Fitting a helical minibinder to a bacterial HEPN domain

How does a small protein hold on to a surface that is oily in the middle and charged around the edges? Covering nonpolar side chains is generally favorable, but polar groups that give up their water need new partners. That is the problem posed by this helical site on a bacterial RiboL-PSP-HEPN domain-containing protein. Every structure and outcome here comes from computer prediction, with no experimental check.

The target sequence: MARSDIAPILDRIDALAQEINSFVPLDARSIQFRADLAGLLVVSIVATYESCVKETLMGFAGRHHAQFHLFTQNHFRKLNSRISVSDLYKYARTFDNTTHTKFGVLMNKRKKKLQNYVGKDFTAAYEQLLNWRHDFAHAGVRHTTVEEALKTHRLAKWVLLTFDDAFC

The starting binder, 79 residues long: SIEAMIKSLEKMAEEIEKLKEELREKIRERDEKGEDDDDETKELKISLSFLSMMLSLARGPIKHYKDALKLEKKIEKAQ

Folding the sequences together gives this model.
Amino acid sequence: MARSDIAPILDRIDALAQEINSFVPLDARSIQFRADLAGLLVVSIVATYESCVKETLMGFAGRHHAQFHLFTQNHFRKLNSRISVSDLYKYARTFDNTTHTKFGVLMNKRKKKLQNYVGKDFTAAYEQLLNWRHDFAHAGVRHTTVEEALKTHRLAKWVLLTFDDAFC
Amino acid sequence: SIEAMIKSLEKMAEEIEKLKEELREKIRERDEKGEDDDDETKELKISLSFLSMMLSLARGPIKHYKDALKLEKKIEKAQ
């Protein structure tokens, strides 16, 4: 049952990206608005990622015990802003040592494959989106473009897909 | 904090709504002058659509963090 619950959610970001790219105005005023749009897009992407982490953990908890489901809800506040790669490893270990090991194995396998095939690192892309969200939300700093954020998302989503697969 | 994030996003959404109203007024004024088919009016309409997209992108996260805050308060009361 891997990825049945989060893949459609992530695909909606890709569809939104296509709409945004088709709507780009070209004048100087639109350059200003595009920077703000990129910041809002990053916030929206990361909020979606937080929901995907919650969905993966709640789905696992629901499959195993109703009481475990309540335990997951009681730690819910951490999931609202703490979803770094390191945090995901901690969450996997908290719920199941086998899941933590599986996550590590899948992450290493897929990172090596992507690095060999296209020379890119999806975990670095994931952390970059989290950093951009943090900088935008707390300091109003706009470090990216719509195009760069979407390219980064296409790599970064594989952290969440791999996390979800580990919980199968 | 979640509350600070909500406030920042809501303030940004309010600013976007104000800009949209300004653009609507400009479009309405040009329409009354019979200038509704020229390039400047088309640019204003494109800008309005762009602001609507920005507003939509802000509303999703606002709902997301408000739902998270509501659940957090419910869990605190149950304890």
């Amino acid at each position: 049952m891997a990825r049945s619950d989060i893949a459609p959610i992530l695909d909606r970001i890709d569809a939104l990206a296509q709409e945004i790219n088709s709507f780009v105005p070209l004048d100087a005023r639109s350059i200003q608005f595009r920077a703000d749009l990129a910041g809002l897009l990053v916030v929206s992407i990361v909020a979606t990622y937080e929901s995907c982490v919650k969905e993966t953990l709640m789905g696992f908890a629901g499959r195993h015990h109703a009481q475990f489901h309540l335990f997951t809800q009681n730690h819910f506040r951490k999931l609202n802003s703490r979803i770094s790669v390191s945090d995901l490893y901690k969450y996997a270990r908290t719920f199941d040592n086998t899941t933590h090991t599986k996550f590590g194995v899948l992450m290493n396998k897929r990172k090596k494959k992507l690095q060999n095939y296209v020379g890119k690192d999806f975990t670095a892309a994931y952390e970059q989106l989290l950093n951009w969200r943090h900088d935008f939300a707390h300091a109003g700093v706009r470090h990216t473009t719509v195009e760069e954020a979407l390219k980064t998302h296409r790599l970064a989503k594989w952290v969440l897909l791999t996390f979800d697969d580990a919980f199968c | 904090s979640i509350e600070a994030m909500i406030k920042s996003l809501e303030k940004m959404a309010e600013e976007i709504e104000k800009l949209k109203e300004e653009l609507r007024e400009k479009i309405r004024e040009r329409d009354e002058k019979g200038e509704d088919d020229d390039d400047e009016t088309k640019e204003l309409k494109i800008s309005l659509s762009f602001l609507s997209m920005m507003l939509s992108l802000a509303r999703g996260p606002i709902k997301h963090y408000k739902d998270a805050l509501k659940l957090e308060k419910k869990i605190e009361k149950a304890q």

The binder lays two helices against the site. Each step mutates the parent sequence, meaning the best binder so far, and is compared with it.

The first step, Glu43Ser/His64Gly/Gln79Asn, is predicted to diminish binding sharply. In the parent, Glu43 sits near the target's like-charged Asp27, and Gln79 hardly reaches the target. His64, on the second helix, rests on the target's Ala47 and hydrogen-bonds to its Glu50 and Ser51. The variant cannot be placed reliably. Glycine, which offers no side chain and destabilizes helices, is a plausible but unproven cause.

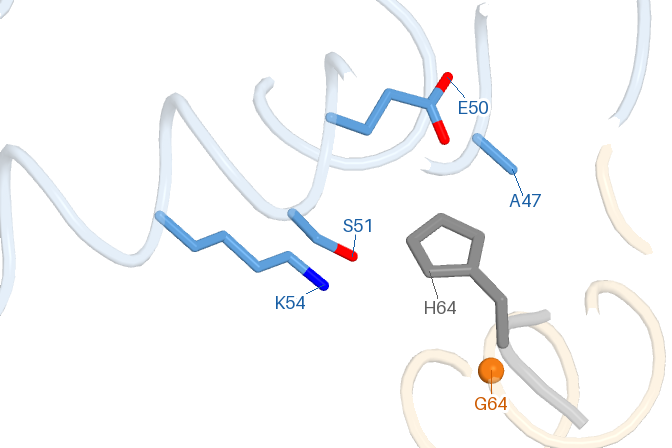
His64Gly beside target Ala47, Glu50, Ser51 and Lys54, with the old side chain gray, the new one orange and target residues blue. Throughout, dashed lines are the polar contacts of just the one model drawn; the text follows the consensus of the predictions, so the two can differ.

Met5Trp comes out behind in the prediction. Methionine at this spot on the first helix lies against the target's Arg133 and Ala137. With tryptophan, the binding position becomes uncertain, perhaps because its large, rigid rings are hard to accommodate.

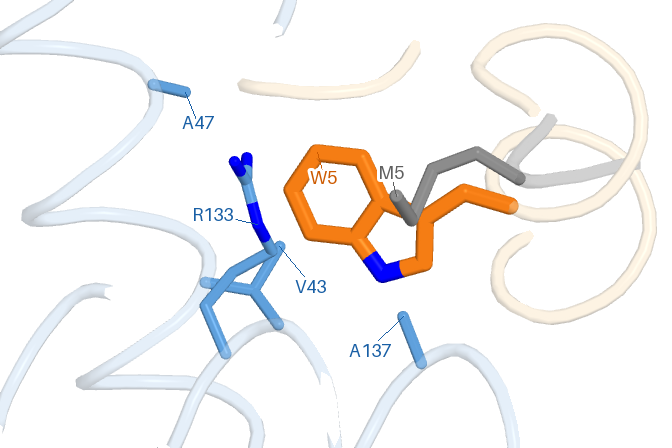
Met5Trp laid onto the parent's pose, near target Val43, Ala47, Arg133 and Ala137.

Met12Asp/Phe50Asp/Ala58Ile falls far behind in the prediction. The parent's Met12 covers target Leu40 and Phe136, Phe50 meets a patch including target Phe33 and Leu37, and Ala58 grazes target Leu40. No dependable complex emerges. Burying carboxylates in oily surroundings is probably costly, though the bulkier isoleucine could also contribute.

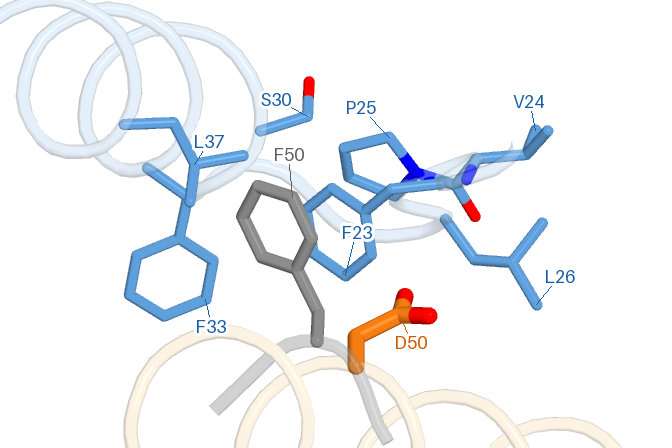
Phe50Asp among target Phe23, Pro25, Phe33, Leu37 and their neighbors.

Ile75Glu is predicted to boost binding and becomes the parent sequence. Isoleucine, late in the second helix, leans on target Gln73 and Phe76, whereas glutamate only brushes target Arg77. An acid may suit this basic neighborhood, but the local contacts hardly explain the gain. Far away, binder Met5 and Leu9 both pick up target Phe136, suggesting that the binder settles differently.

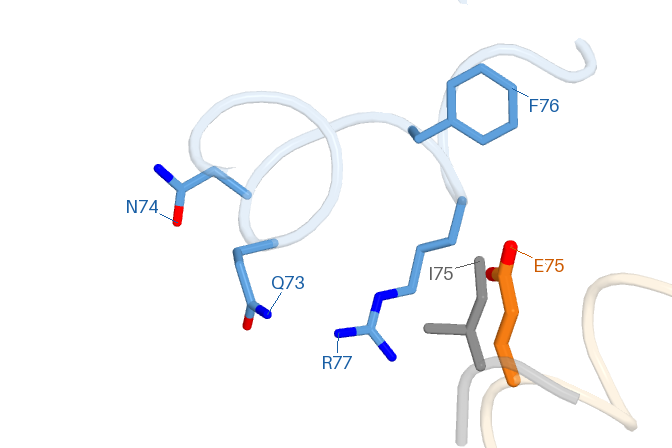
Ile75Glu with target Gln73, Asn74, Phe76 and Arg77.

Met5Leu/Met12Val/Met53Arg comes out ahead in the prediction and is carried forward. Leu5 keeps methionine's contacts with target Val43, Arg133, Phe136 and Ala137, and Val12 still meets target Asp36 and Phe136. Position 53, on the second helix, trades nonpolar contact with target Phe23 and Leu37 for a salt bridge to target Glu19. That pairing is an attractive explanation, although this step alone cannot separate the mutations.

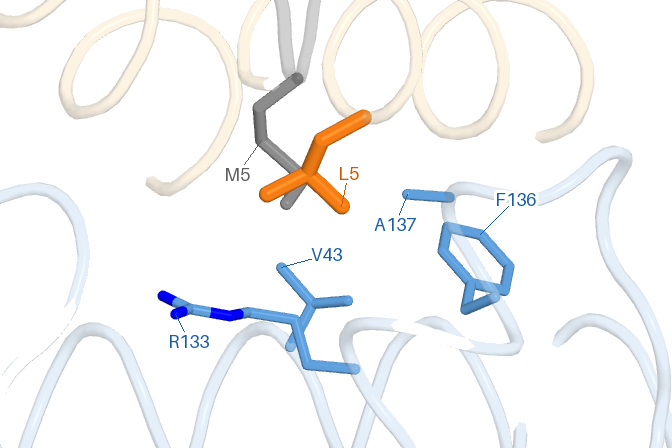
Met5Leu against target Val43, Arg133, Phe136 and Ala137.

Leu5Phe/Ser8Ala/Leu9Thr leaves predicted binding about level, so the parent stays. Phe5 keeps only target Arg133 and Ala137, Ala8 cannot make serine's hydrogen bonds to the backbone of target Phe136 and Ala137, and Thr9 withdraws from target Val43 and Phe136. Binder Pro61 gains target Val43, but it is unclear why the losses cost so little.

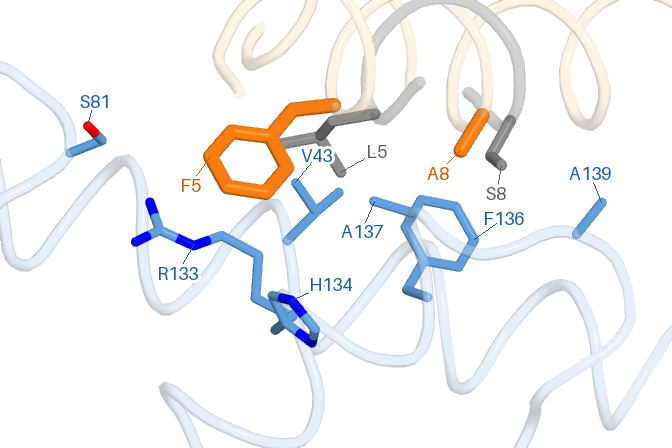
Leu5Phe and Ser8Ala near target Val43, Arg133, Phe136 and Ala137.

With Arg53Ser, predicted binding diminishes. Serine is short and uncharged, so the salt bridge to target Glu19 gives way to a glancing contact. Arginine's reach, its charge or both seem to matter.

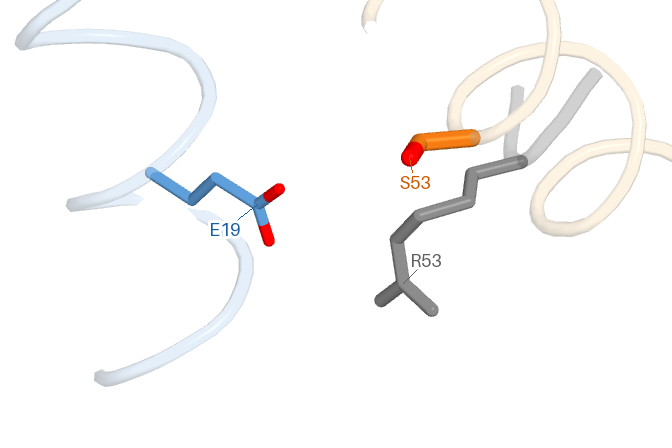
Arg53Ser opposite target Glu19.

Met54Leu also comes out behind in the prediction. Both side chains touch target Ile20 and Leu37, so the direct contacts offer no explanation. Nearby, binder Phe50 loses target Leu37, which hints that branched leucine disturbs a fit that flexible methionine allows.

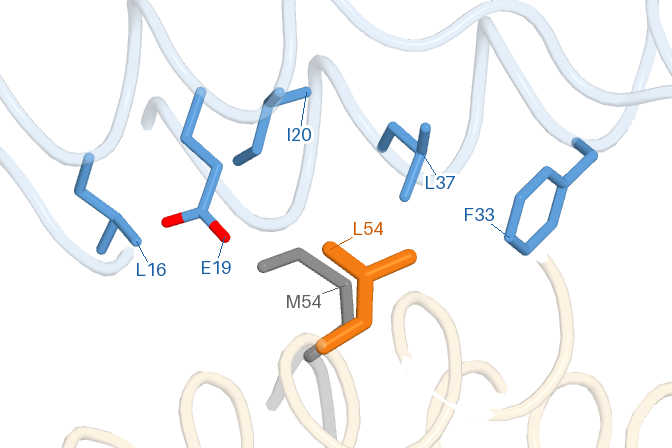
Met54Leu amid target Leu16, Glu19, Ile20, Phe33 and Leu37.

Leu19Met/Phe50Glu/Tyr65Leu is predicted to diminish binding greatly, and the complex loses its definition. In the parent, Leu19 meets target Arg29 and Phe33, while Phe50 now lies on target Glu19, Ile20, Phe23 and Leu37. Tyr65 hydrogen-bonds to target Glu50 and Arg133. An acid at 50 would face oily residues and a like charge, and leucine at 65 cannot supply those bonds. Either could be responsible.

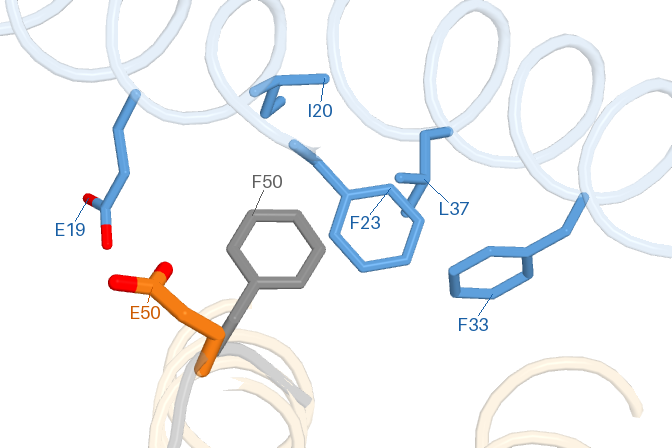
Phe50Glu laid onto the parent's pose, with target Glu19, Ile20, Phe23, Phe33 and Leu37.

Ser47Thr/Leu57Met/Ala68Arg makes little difference to predicted binding and is not kept. Position 47 shifts from target Leu26 to Phe23, and Met57 adds target Ile20 to leucine's partners, Leu16 and Leu40. Arg68 forms a salt bridge with target Glu50 and hydrogen-bonds to target Asn80, which alanine scarcely reaches. The cost of ordering and dehydrating long side chains may offset the added contacts.

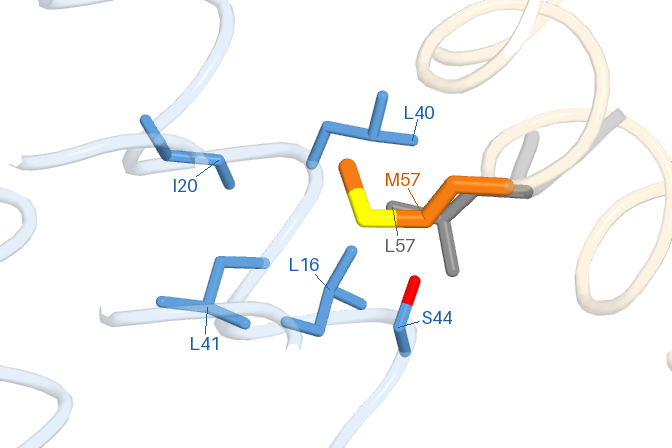
Leu57Met with target Leu16, Ile20, Leu40, Leu41 and Ser44.

Phe50Ile/His64Gln/Leu71Met lands far behind in the prediction. Gln64 preserves histidine's contact with target Ala47 and its hydrogen bond to target Glu50, while Met71 drifts from target Arg77. The clearest loss is at 50, where isoleucine retains only target Phe23. Being nonpolar may not be enough there.

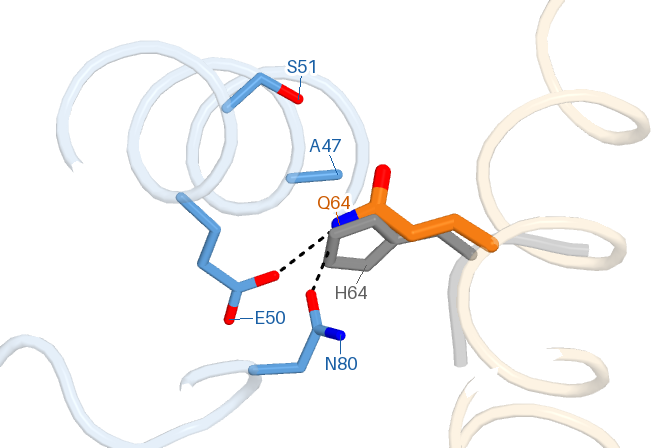
His64Gln near target Ala47, Glu50, Ser51 and Asn80.

Arg53Met, which restores the starting residue, is predicted to diminish binding. Methionine is long enough to touch target Glu19 and Ile20, but it forms no salt bridge. Together with the serine result, this suggests that the positive charge matters beyond length alone.

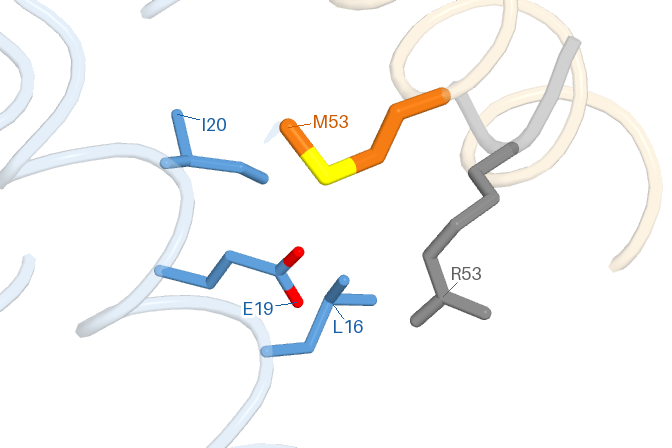
Arg53Met beside target Leu16, Glu19 and Ile20.

For Ser47Thr/Phe50Leu/Glu75Val, the predicted drop in binding is large. Thr47 adds target Phe23, but Leu50, like isoleucine, loses target Glu19, Ile20 and Leu37. Val75 also gives up the salt bridge that Glu75 makes with target Lys78 in this parent. Both losses are plausible causes.

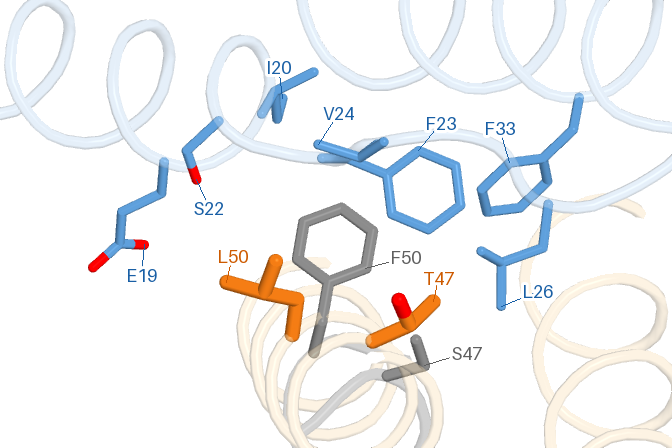
Phe50Leu and Ser47Thr near target Glu19, Ile20, Phe23, Leu26 and Phe33.

Ala58Arg/Tyr65Phe/Glu75Lys comes out far behind in the prediction, with no trustworthy arrangement of the two chains. Arginine brings bulk and charge where alanine sits against target Leu40. Phenylalanine lacks the hydroxyl that bonds to target Glu50 and Arg133, and lysine would face a like charge in target Lys78. The blame cannot be apportioned.

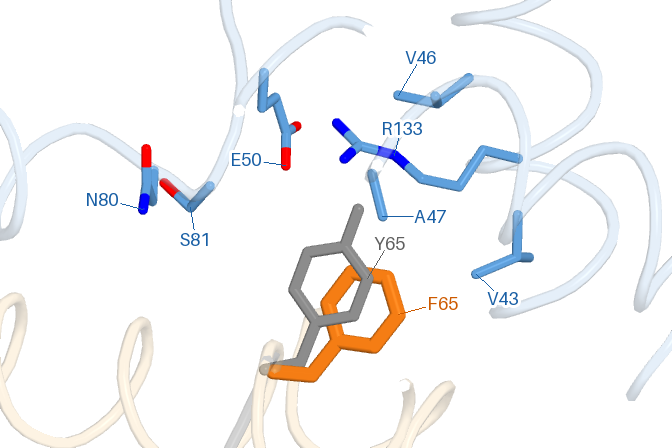
Tyr65Phe laid onto the parent's pose, near target Ala47, Glu50, Asn80 and Arg133.

Ala58Ser leaves predicted binding essentially unchanged, and the parent is retained. Serine touches target Leu40 as alanine does, so a small polar group appears to be tolerated.

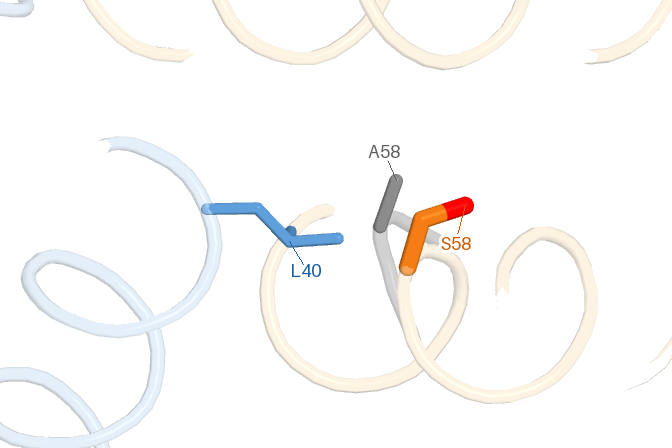
Ala58Ser next to target Leu40.

Pro61Thr/Leu71Val/Lys74Ala is predicted to boost binding and becomes the parent sequence. Position 61 switches from target Ser44 to Val43, Val71 reaches target Lys78 as well as Arg77, and position 74 has no lasting target contact either way. Elsewhere, binder Glu15 gains target Phe33 and Leu57 gains target Ser44. Replacing a mid-helix proline restores a backbone hydrogen-bond donor and may let the helix seat better, though no variant tests this alone.

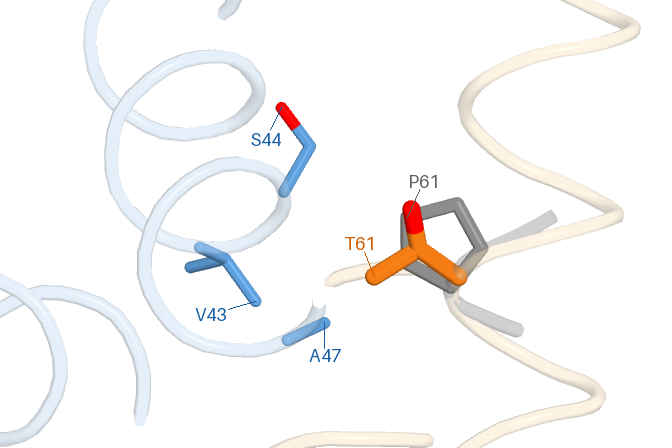
Pro61Thr with target Val43, Ser44 and Ala47.

This is the best design overall, far ahead of the start in the prediction and with a confidently modelled interface. It carries Met5Leu/Met12Val/Met53Arg/Pro61Thr/Leu71Val/Lys74Ala/Ile75Glu.

Its sequence: SIEALIKSLEKVAEEIEKLKEELREKIRERDEKGEDDDDETKELKISLSFLSRMLSLARGTIKHYKDALKVEKAEEKAQ

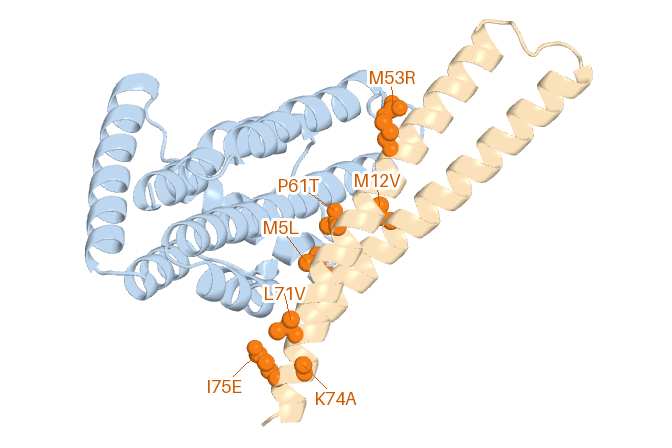
The final complex, with the target pale blue, the binder pale orange and side chains that differ from the start as orange spheres.

The predictions favor a binder that covers the target's oily center with well-fitted nonpolar side chains. On the first helix, Leu5, Leu9 and Val12 gather around target Phe136, and Ile16 and Leu19 meet target Phe33. On the second, Phe50, Met54 and Leu57 cover target Leu16, Ile20, Phe23, Leu37 and Leu40. Methionine is preferred to leucine at 54, and position 50 appears to need its aromatic ring, although it was never mutated alone. Small residues suit 58, and threonine at 61 is part of the best combination.

Around that center, the predictions favor matched polar partners: Arg53 for target Glu19, Glu75 near target Arg77 and Lys78, and, less firmly, Tyr65 and a hydrogen-bonding residue at 64 for target Glu50. They argue against tryptophan at 5 and an uncharged residue at 53. On the weaker evidence of combined mutations, they also discourage acids at 12 or 50, bulk at 58, glycine at 64 and removal of the Tyr65 hydroxyl.